# Side-chain changes in a minibinder against a Purpureocillium lilacinum protein

The target is a necrosis-inducing factor domain-containing protein from the fungus Purpureocillium lilacinum.

Target sequence: MRCGATFAVVGLAAGPVSAWLFSSNPTSKPLTARHSYFRPSDEATGICQESSWSYGTRKRAQVSDCVALADDLTARNGTYYVGNFDTRDYHVPVASHGSCTLGFSYLEQENGTEGFWAVGDKDVAGIVKEAVQRLGRNEMIAGVGTTLCQYDKSRMRYMVWRIWDASEG

The starting design is a helical minibinder of 63 residues: MKEPTEEQLKELRKALEKQLAENMDENIKLFEETGDDKVDSPIAIIKREIFKEYKEKKKKKEQ

Predicted complex (target, then binder):
Amino acid sequence: MRCGATFAVVGLAAGPVSAWLFSSNPTSKPLTARHSYFRPSDEATGICQESSWSYGTRKRAQVSDCVALADDLTARNGTYYVGNFDTRDYHVPVASHGSCTLGFSYLEQENGTEGFWAVGDKDVAGIVKEAVQRLGRNEMIAGVGTTLCQYDKSRMRYMVWRIWDASEG
Amino acid sequence: MKEPTEEQLKELRKALEKQLAENMDENIKLFEETGDDKVDSPIAIIKREIFKEYKEKKKKKEQ
Repeated sequence: MRCGATFAVVGLAAGPVSAWLFSSNPTSKPLTARHSYFRPSDEATGICQESSWSYGTRKRAQVSDCVALADDLTARNGTYYVGNFDTRDYHVPVASHGSCTLGFSYLEQENGTEGFWAVGDKDVAGIVKEAVQRLGRNEMIAGVGTTLCQYDKSRMRYMVWRIWDASEG
Repeated sequence: MKEPTEEQLKELRKALEKQLAENMDENIKLFEETGDDKVDSPIAIIKREIFKEYKEKKKKKEQ
């Protein structure tokens, strides 16, 4: 698909297909995976360090769903890559279970967010587990925090995580 | 290297101010109850400053 076959019989063309994908209906196609992806690995990584913990303002998720999400995340082995953010207020959803969604964004006011933060499966699961413990109240949770994670393999940069209910929105 | 730059600290403070603002009193209570207020980290240092300023403003407003 990257080369050749960009030009086909009338009505079939790789070039127009590319334009199609930019201008066609906005269904949740995998092409938007440019903002996050997961790579399996046998290596467990703890590549995020400190995090802040704050009550969030978005719709609250059920604590039980976030516990289940943490279990789902703990069962995976690998690394989430999250980046290429095109808006500072948008949180890229990374994982969900029922009412509970975990997403990431970069720090407001930063320039040049091309590239990816690497967040290990243990970091992602740990964020959800710790958020439930610290921020859960009345069986509900909405949380936000800033955490220092690996960026481009040689640097650490802050990113924002958020937990909220995106299921009924 | 785990030391943030001065520019990163400024952006961190702005992000923390925004994140804490809507639930300030609850976030203060959380910070103190978990013992995070005694940690020597960039986040804790900045949060202590933010909460101190808020408490001072709240105190003046009540006068």

The site on the target takes in the loops Q49 to T57 and L107 to E110, strand residues around T146 and Y158, the helical residues R134 and L135, and the loop arginines R88 and R137. Each trial changes the parent, meaning the best design so far. Every structure here, and every gain, loss or tie, is a computed estimate rather than a measurement.

1. L12F/K18N/I43L scores far below the parent, here the starting design. The variant has no reliable pose, so only the old contacts offer clues. In the binder's first helix, L12 rests against target T146 and Y158, while K18 forms salt bridges with target D89 and E108. In the third helix, I43 lies along target E50 to S52. A ring may crowd position 12 and asparagine removes a charge, but these effects cannot be separated.

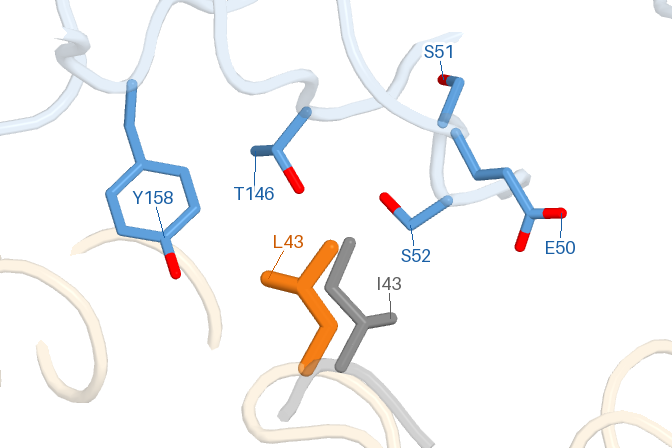
I43L beside target E50, S51 and S52, with the old side chain gray, the new one orange and target residues blue. Here and below, any dashes link polar atoms that lie close in one sampled model; the text counts only contacts that most of the models share.

2. E11W/E26L/S41N is strongly disfavored by the calculation, and the model cannot place it with confidence. In the parent, E11 only grazes target L107, E108 and E110, and loop residue S41 just reaches target E50. E26, in the second helix, lies against target Y55. Losing that glutamate could matter, as could adding a bulky tryptophan beside a polar loop.

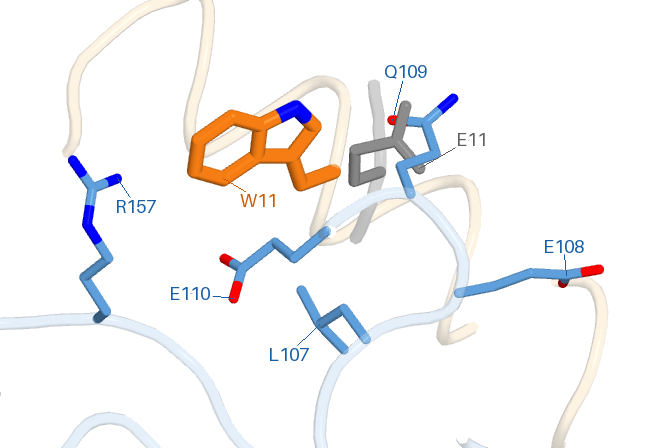
E11W with the target loop from L107 to E110 and R157.

3. Q8T/L12M/K47P lands far below the parent, with no dependable pose. Binder Q8 makes only light contact with target M156 and R157, L12 sits on target T146 and Y158, and K47 hydrogen-bonds to the backbone of target W53. Proline cannot make lysine's side-chain bond and may also distort the third helix, making it a plausible but unproven cause.

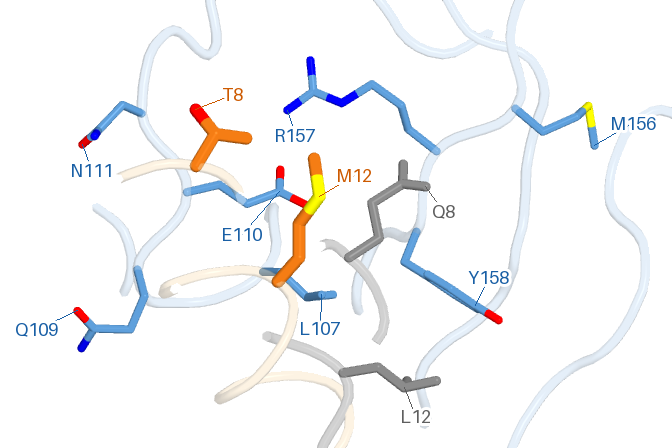
L12M and Q8T laid onto the parent's pose, near target L107, M156, R157 and Y158.

4. The calculation heavily disfavors L12F/Q19A/N23G and leaves its placement uncertain. Binder Q19 had lain across target V144 and G145 while hydrogen-bonding to T146, and loop residue N23 had touched target Y55. Alanine and glycine lack the reach for such contacts, although phenylalanine at position 12 may share the blame.

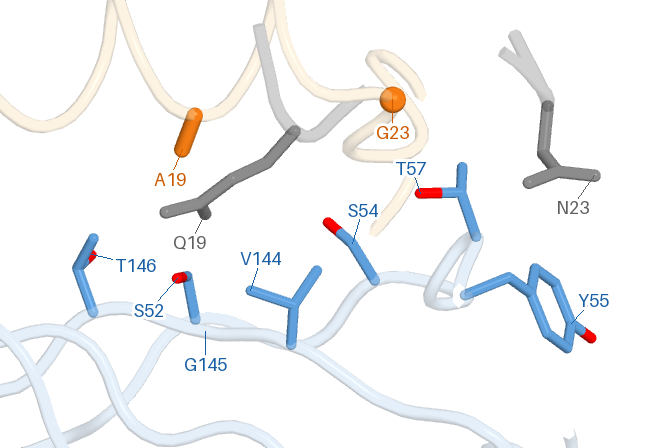
Q19A and N23G near target Y55, V144, G145 and T146.

5. E11K/K18E/I43S scores above the parent. K11 now lies against target Q109 and E110 and forms a salt bridge with E110, replacing a like-charged neighbor with an opposite one. E18 trades the old lysine's salt bridges for one with target R88, though it sits close to the acidic target E108. S43 keeps the backbone hydrogen bond to target E50 and adds a side-chain bond to it. Elsewhere, binder N23 loses contact with target Y55, and binder L30 with target R134. Better polar matching probably explains the gain, though no single change can claim it. All three are carried forward in the new parent.

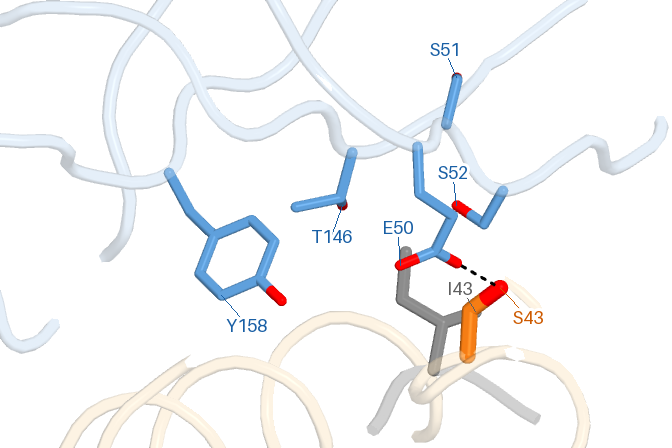
I43S alongside target E50, S51 and S52.

6. E18Q/D36V/K47R falls far below the new parent and yields no trustworthy pose. Glutamine removes the charge that pairs binder E18 with target R88, and valine does the same to the pairing of loop residue D36 with target R134. Arginine keeps K47's charge, but its larger tip may fit the target W53 backbone less well. Any of these could contribute.

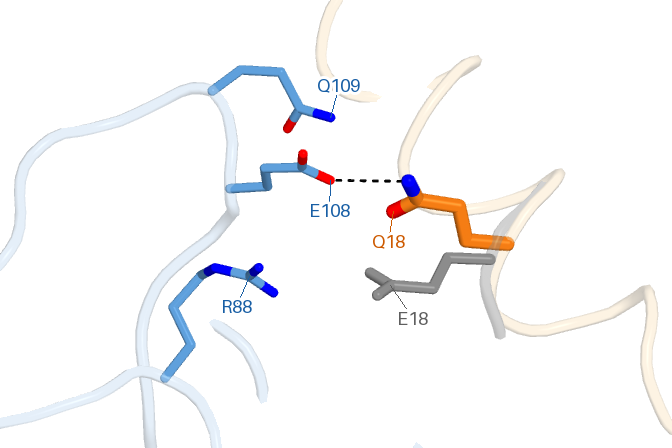
E18Q with target R88, E108 and Q109.

7. S41T scores about level with the parent and is not kept. Serine and threonine both rest against target E50 from this binder loop. The added methyl group seems to be accommodated without contributing anything.

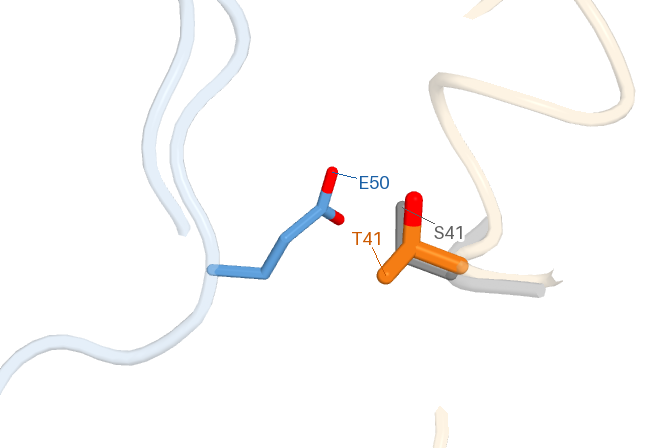
S41T next to target E50.

8. With E26I, the design scores far below the parent and has no reliable placement. In this parent, binder E26 both leans on target Y55 and forms a salt bridge with target R137. Since the change comes alone, the loss belongs to this position. Glutamate may suit it because its flexible stem can lie against the ring while its charged tip faces the arginine, a combination isoleucine cannot offer.

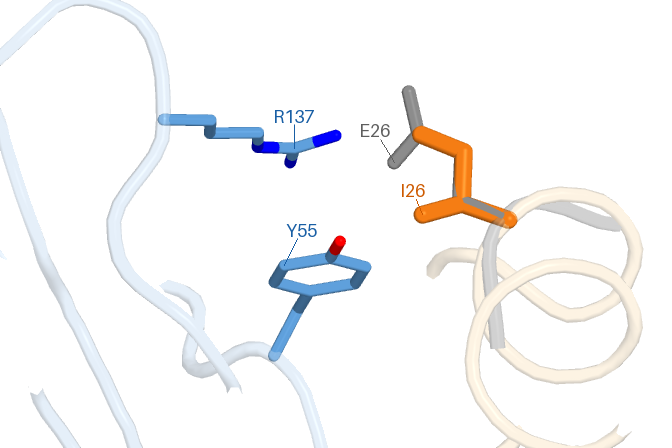
E26I laid onto the parent's pose, with target Y55 and R137.

9. L30A is strongly disfavored. In the second helix, binder L30 spans target Y55 and L135, whereas alanine reaches only Y55. The variant gains a salt bridge from binder E22 to target R162 and a contact from binder N27 to target Y55, but these do not compensate. The likely cost is leaving a hydrophobic patch poorly covered.

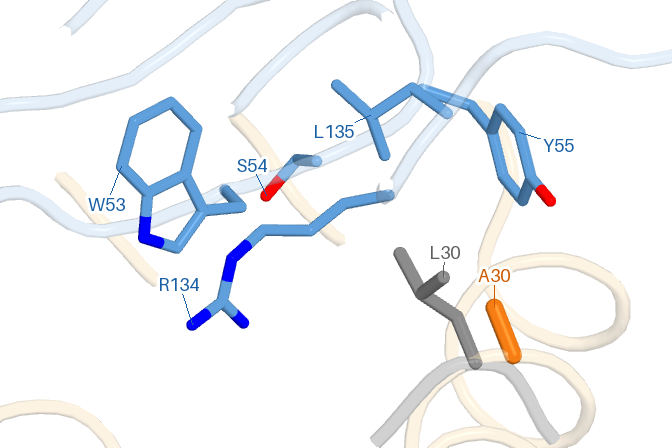
L30A among target W53, S54, Y55, R134 and L135.

10. A15K/E26R/L30S also comes in far below the parent, without a dependable pose. Binder A15 had fitted against target L107, where a long, charged lysine may be awkward. R26 puts a positive charge where glutamate had paired with target R137, and S30 offers little hydrophobic surface to target Y55 and L135. Trials 8 and 9 show that the latter two positions are each sensitive alone.

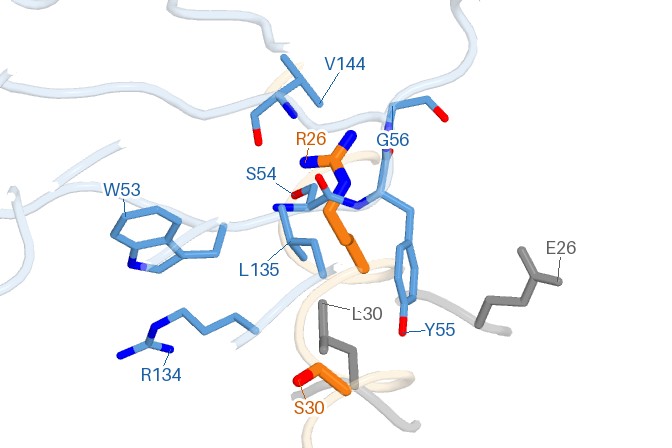
L30S and E26R laid onto the parent's pose, near target W53, Y55, R134 and L135.

11. The calculation strongly disfavors L30F. Phenylalanine keeps leucine's contacts with target Y55 and L135 and reaches target W53 and R134 as well, so the contacts alone do not explain the drop. Taken with L30A, the result suggests a spot that needs a particular size and shape, which leucine matches better than a methyl group or a rigid ring.

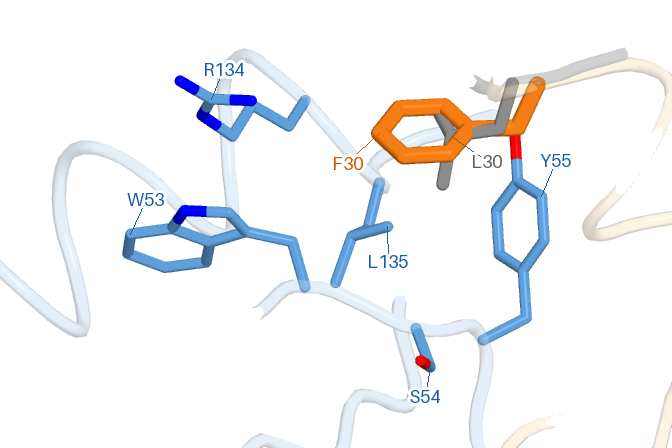
L30F among target W53, S54, Y55, R134 and L135.

12. S43D scores below the parent. Aspartate still touches target S52 but loses both the backbone and side-chain hydrogen bonds to target E50. Serine's hydroxyl can donate a hydrogen bond to glutamate, whereas a charged aspartate cannot and probably repels it.

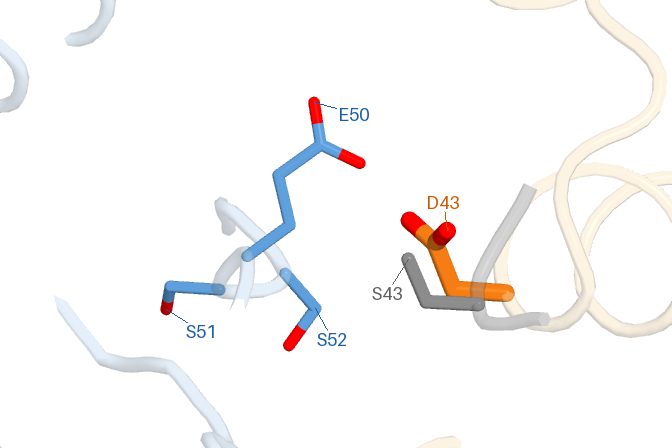
S43D beside target E50, S51 and S52.

13. L20I/E26R/D36S is heavily disfavored, and its pose is uncertain. Binder L20 only brushes target S54, so little direct contact is at stake there. The other changes remove the acids that pair with target R137 and R134, and R26 may repel its predecessor's partner. Lost charge pairing is a reasonable explanation, though this trial does not isolate it.

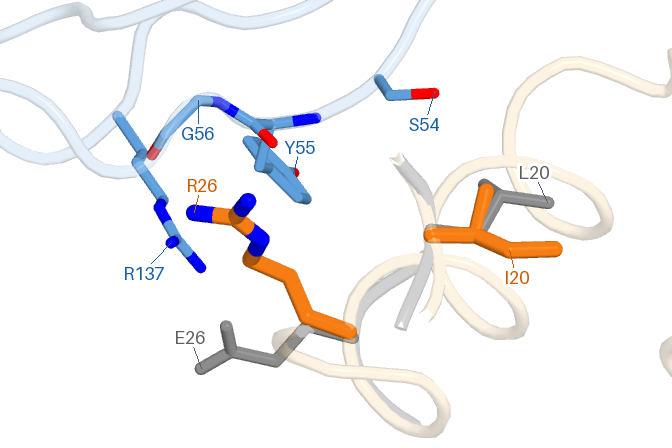
E26R and L20I laid onto the parent's pose, with target S54, Y55, G56 and R137.

14. L12V/K14F/Q19G scores far below the parent, and the model finds no convincing placement. Valine shortens the side chain resting on target T146 and Y158, and phenylalanine replaces a lysine lying against the polar target Q109. Glycine removes the side chain that touches target V144 and hydrogen-bonds to T146. It may also loosen the first helix, which carries all three changes.

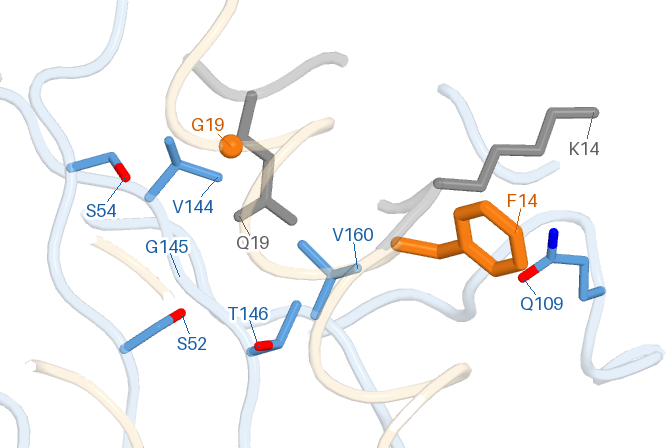
Q19G and K14F near target Q109, V144, G145 and T146.

15. E26K/S41R/S43A ends up far below the parent. K26 still touches target Y55 but has no salt bridge to target R137. R41 hardly reaches target E50 despite its opposite charge, and A43 loses the hydrogen bonds to that glutamate. More distant contacts go too: binder Q8 with target Y158, the K11 salt bridge with target E110, and the Q19 hydrogen bond to target T146. This spread suggests that the whole binder sits differently.

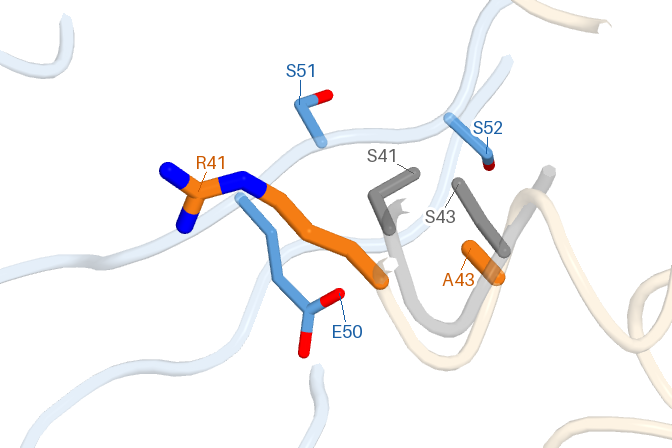
S43A and S41R beside target E50, S51 and S52.

16. D36E is favored by the calculation and becomes the parent. The longer side chain gives up the salt bridge with target R134, only skimming that residue and target S51 to W53. Binder T34 now rests against R134 and hydrogen-bonds to it, and binder K11 gains a hydrogen bond to the backbone of target Q109, while S43 loses contact with target S52. The benefit appears to be indirect, arising from a small rearrangement of the interface.

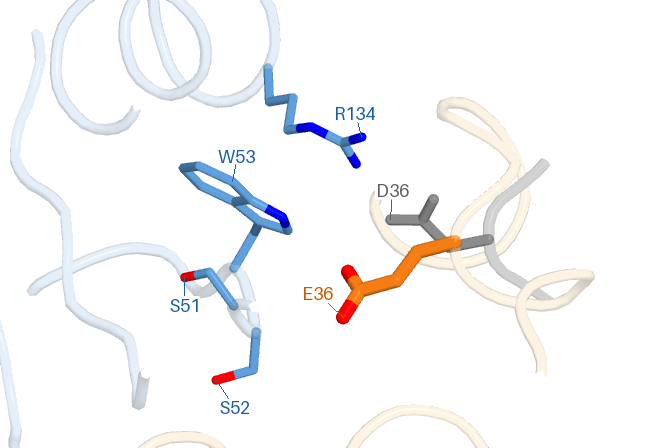
D36E with target S51, S52, W53 and R134.

17. S41T, made on the new parent, scores about the same as that parent and is not carried forward. Binder S41 now hydrogen-bonds to target E50, and threonine keeps the contact but not the bond. That bond therefore seems to count for little.

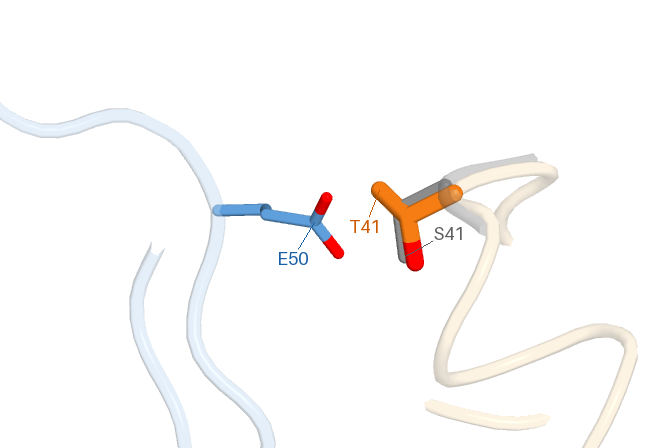
S41T and its target neighbor E50.

18. A15Y/L16Q/L20K is strongly disfavored, with no reliable pose. Tyrosine may be too large for the place where binder A15 meets target L107. Binder L16 only grazes target S52 and T146, and L20 target S54, but making these leucines polar could disturb the binder's own packing. The causes remain entangled.

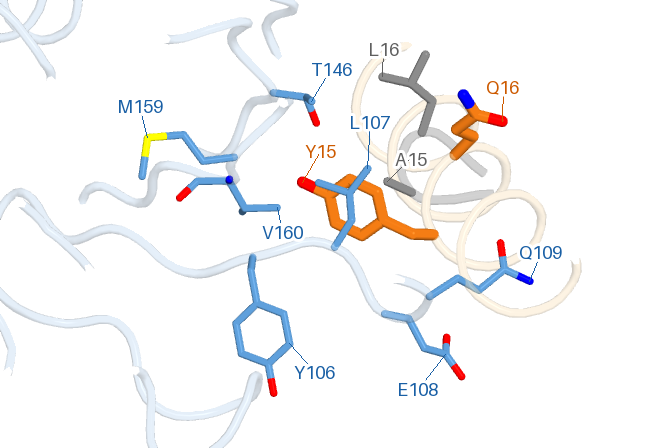
L16Q and A15Y laid onto the parent's pose, near target L107, E108, Q109 and T146.

The best design overall comes from trial 16 and carries E11K/K18E/D36E/I43S. It scores far above the starting design, and its interface is predicted with confidence.

Final sequence: MKEPTEEQLKKLRKALEEQLAENMDENIKLFEETGEDKVDSPSAIIKREIFKEYKEKKKKKEQ

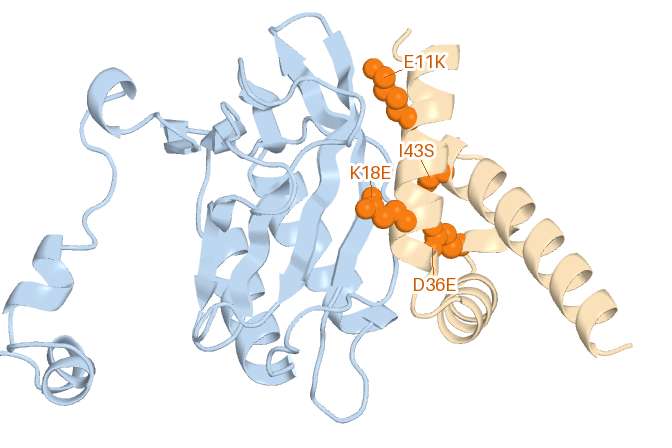
The final complex, with the target pale blue, the binder pale orange and side chains that differ from the start as orange spheres.

The predictions favor a binder with a well-fitted second helix. Position 30 wants leucine against target Y55 and L135, since both smaller and larger replacements score far lower. Position 26 prefers glutamate beside target Y55, although its salt bridge to target R137 does not appear in every model. Binder N27 supports this patch with a hydrogen bond to the Y55 backbone.

Along the first helix, the favored design places L12 on target T146 and Y158, a small A15 against target L107, and Q19 where it can hydrogen-bond to target T146. K11 and K14 face the acidic target loop around E108 and E110, while E18 pairs with target R88. These preferences are less certain because the positions are only ever changed in groups.

At the other end, the predictions favor a small hydrogen-bond donor, serine, at position 43 beside target E50, and they retain K47 against the target W53 backbone. Glutamate is preferred to aspartate at position 36, with binder T34 engaging target R134, and position 41 accepts serine or threonine. The clearest things to avoid are resizing L30, putting isoleucine at position 26 and placing an acid at position 43. Combinations that put a positive charge at 26, add bulk at 15 or shorten Q19 are also disfavored.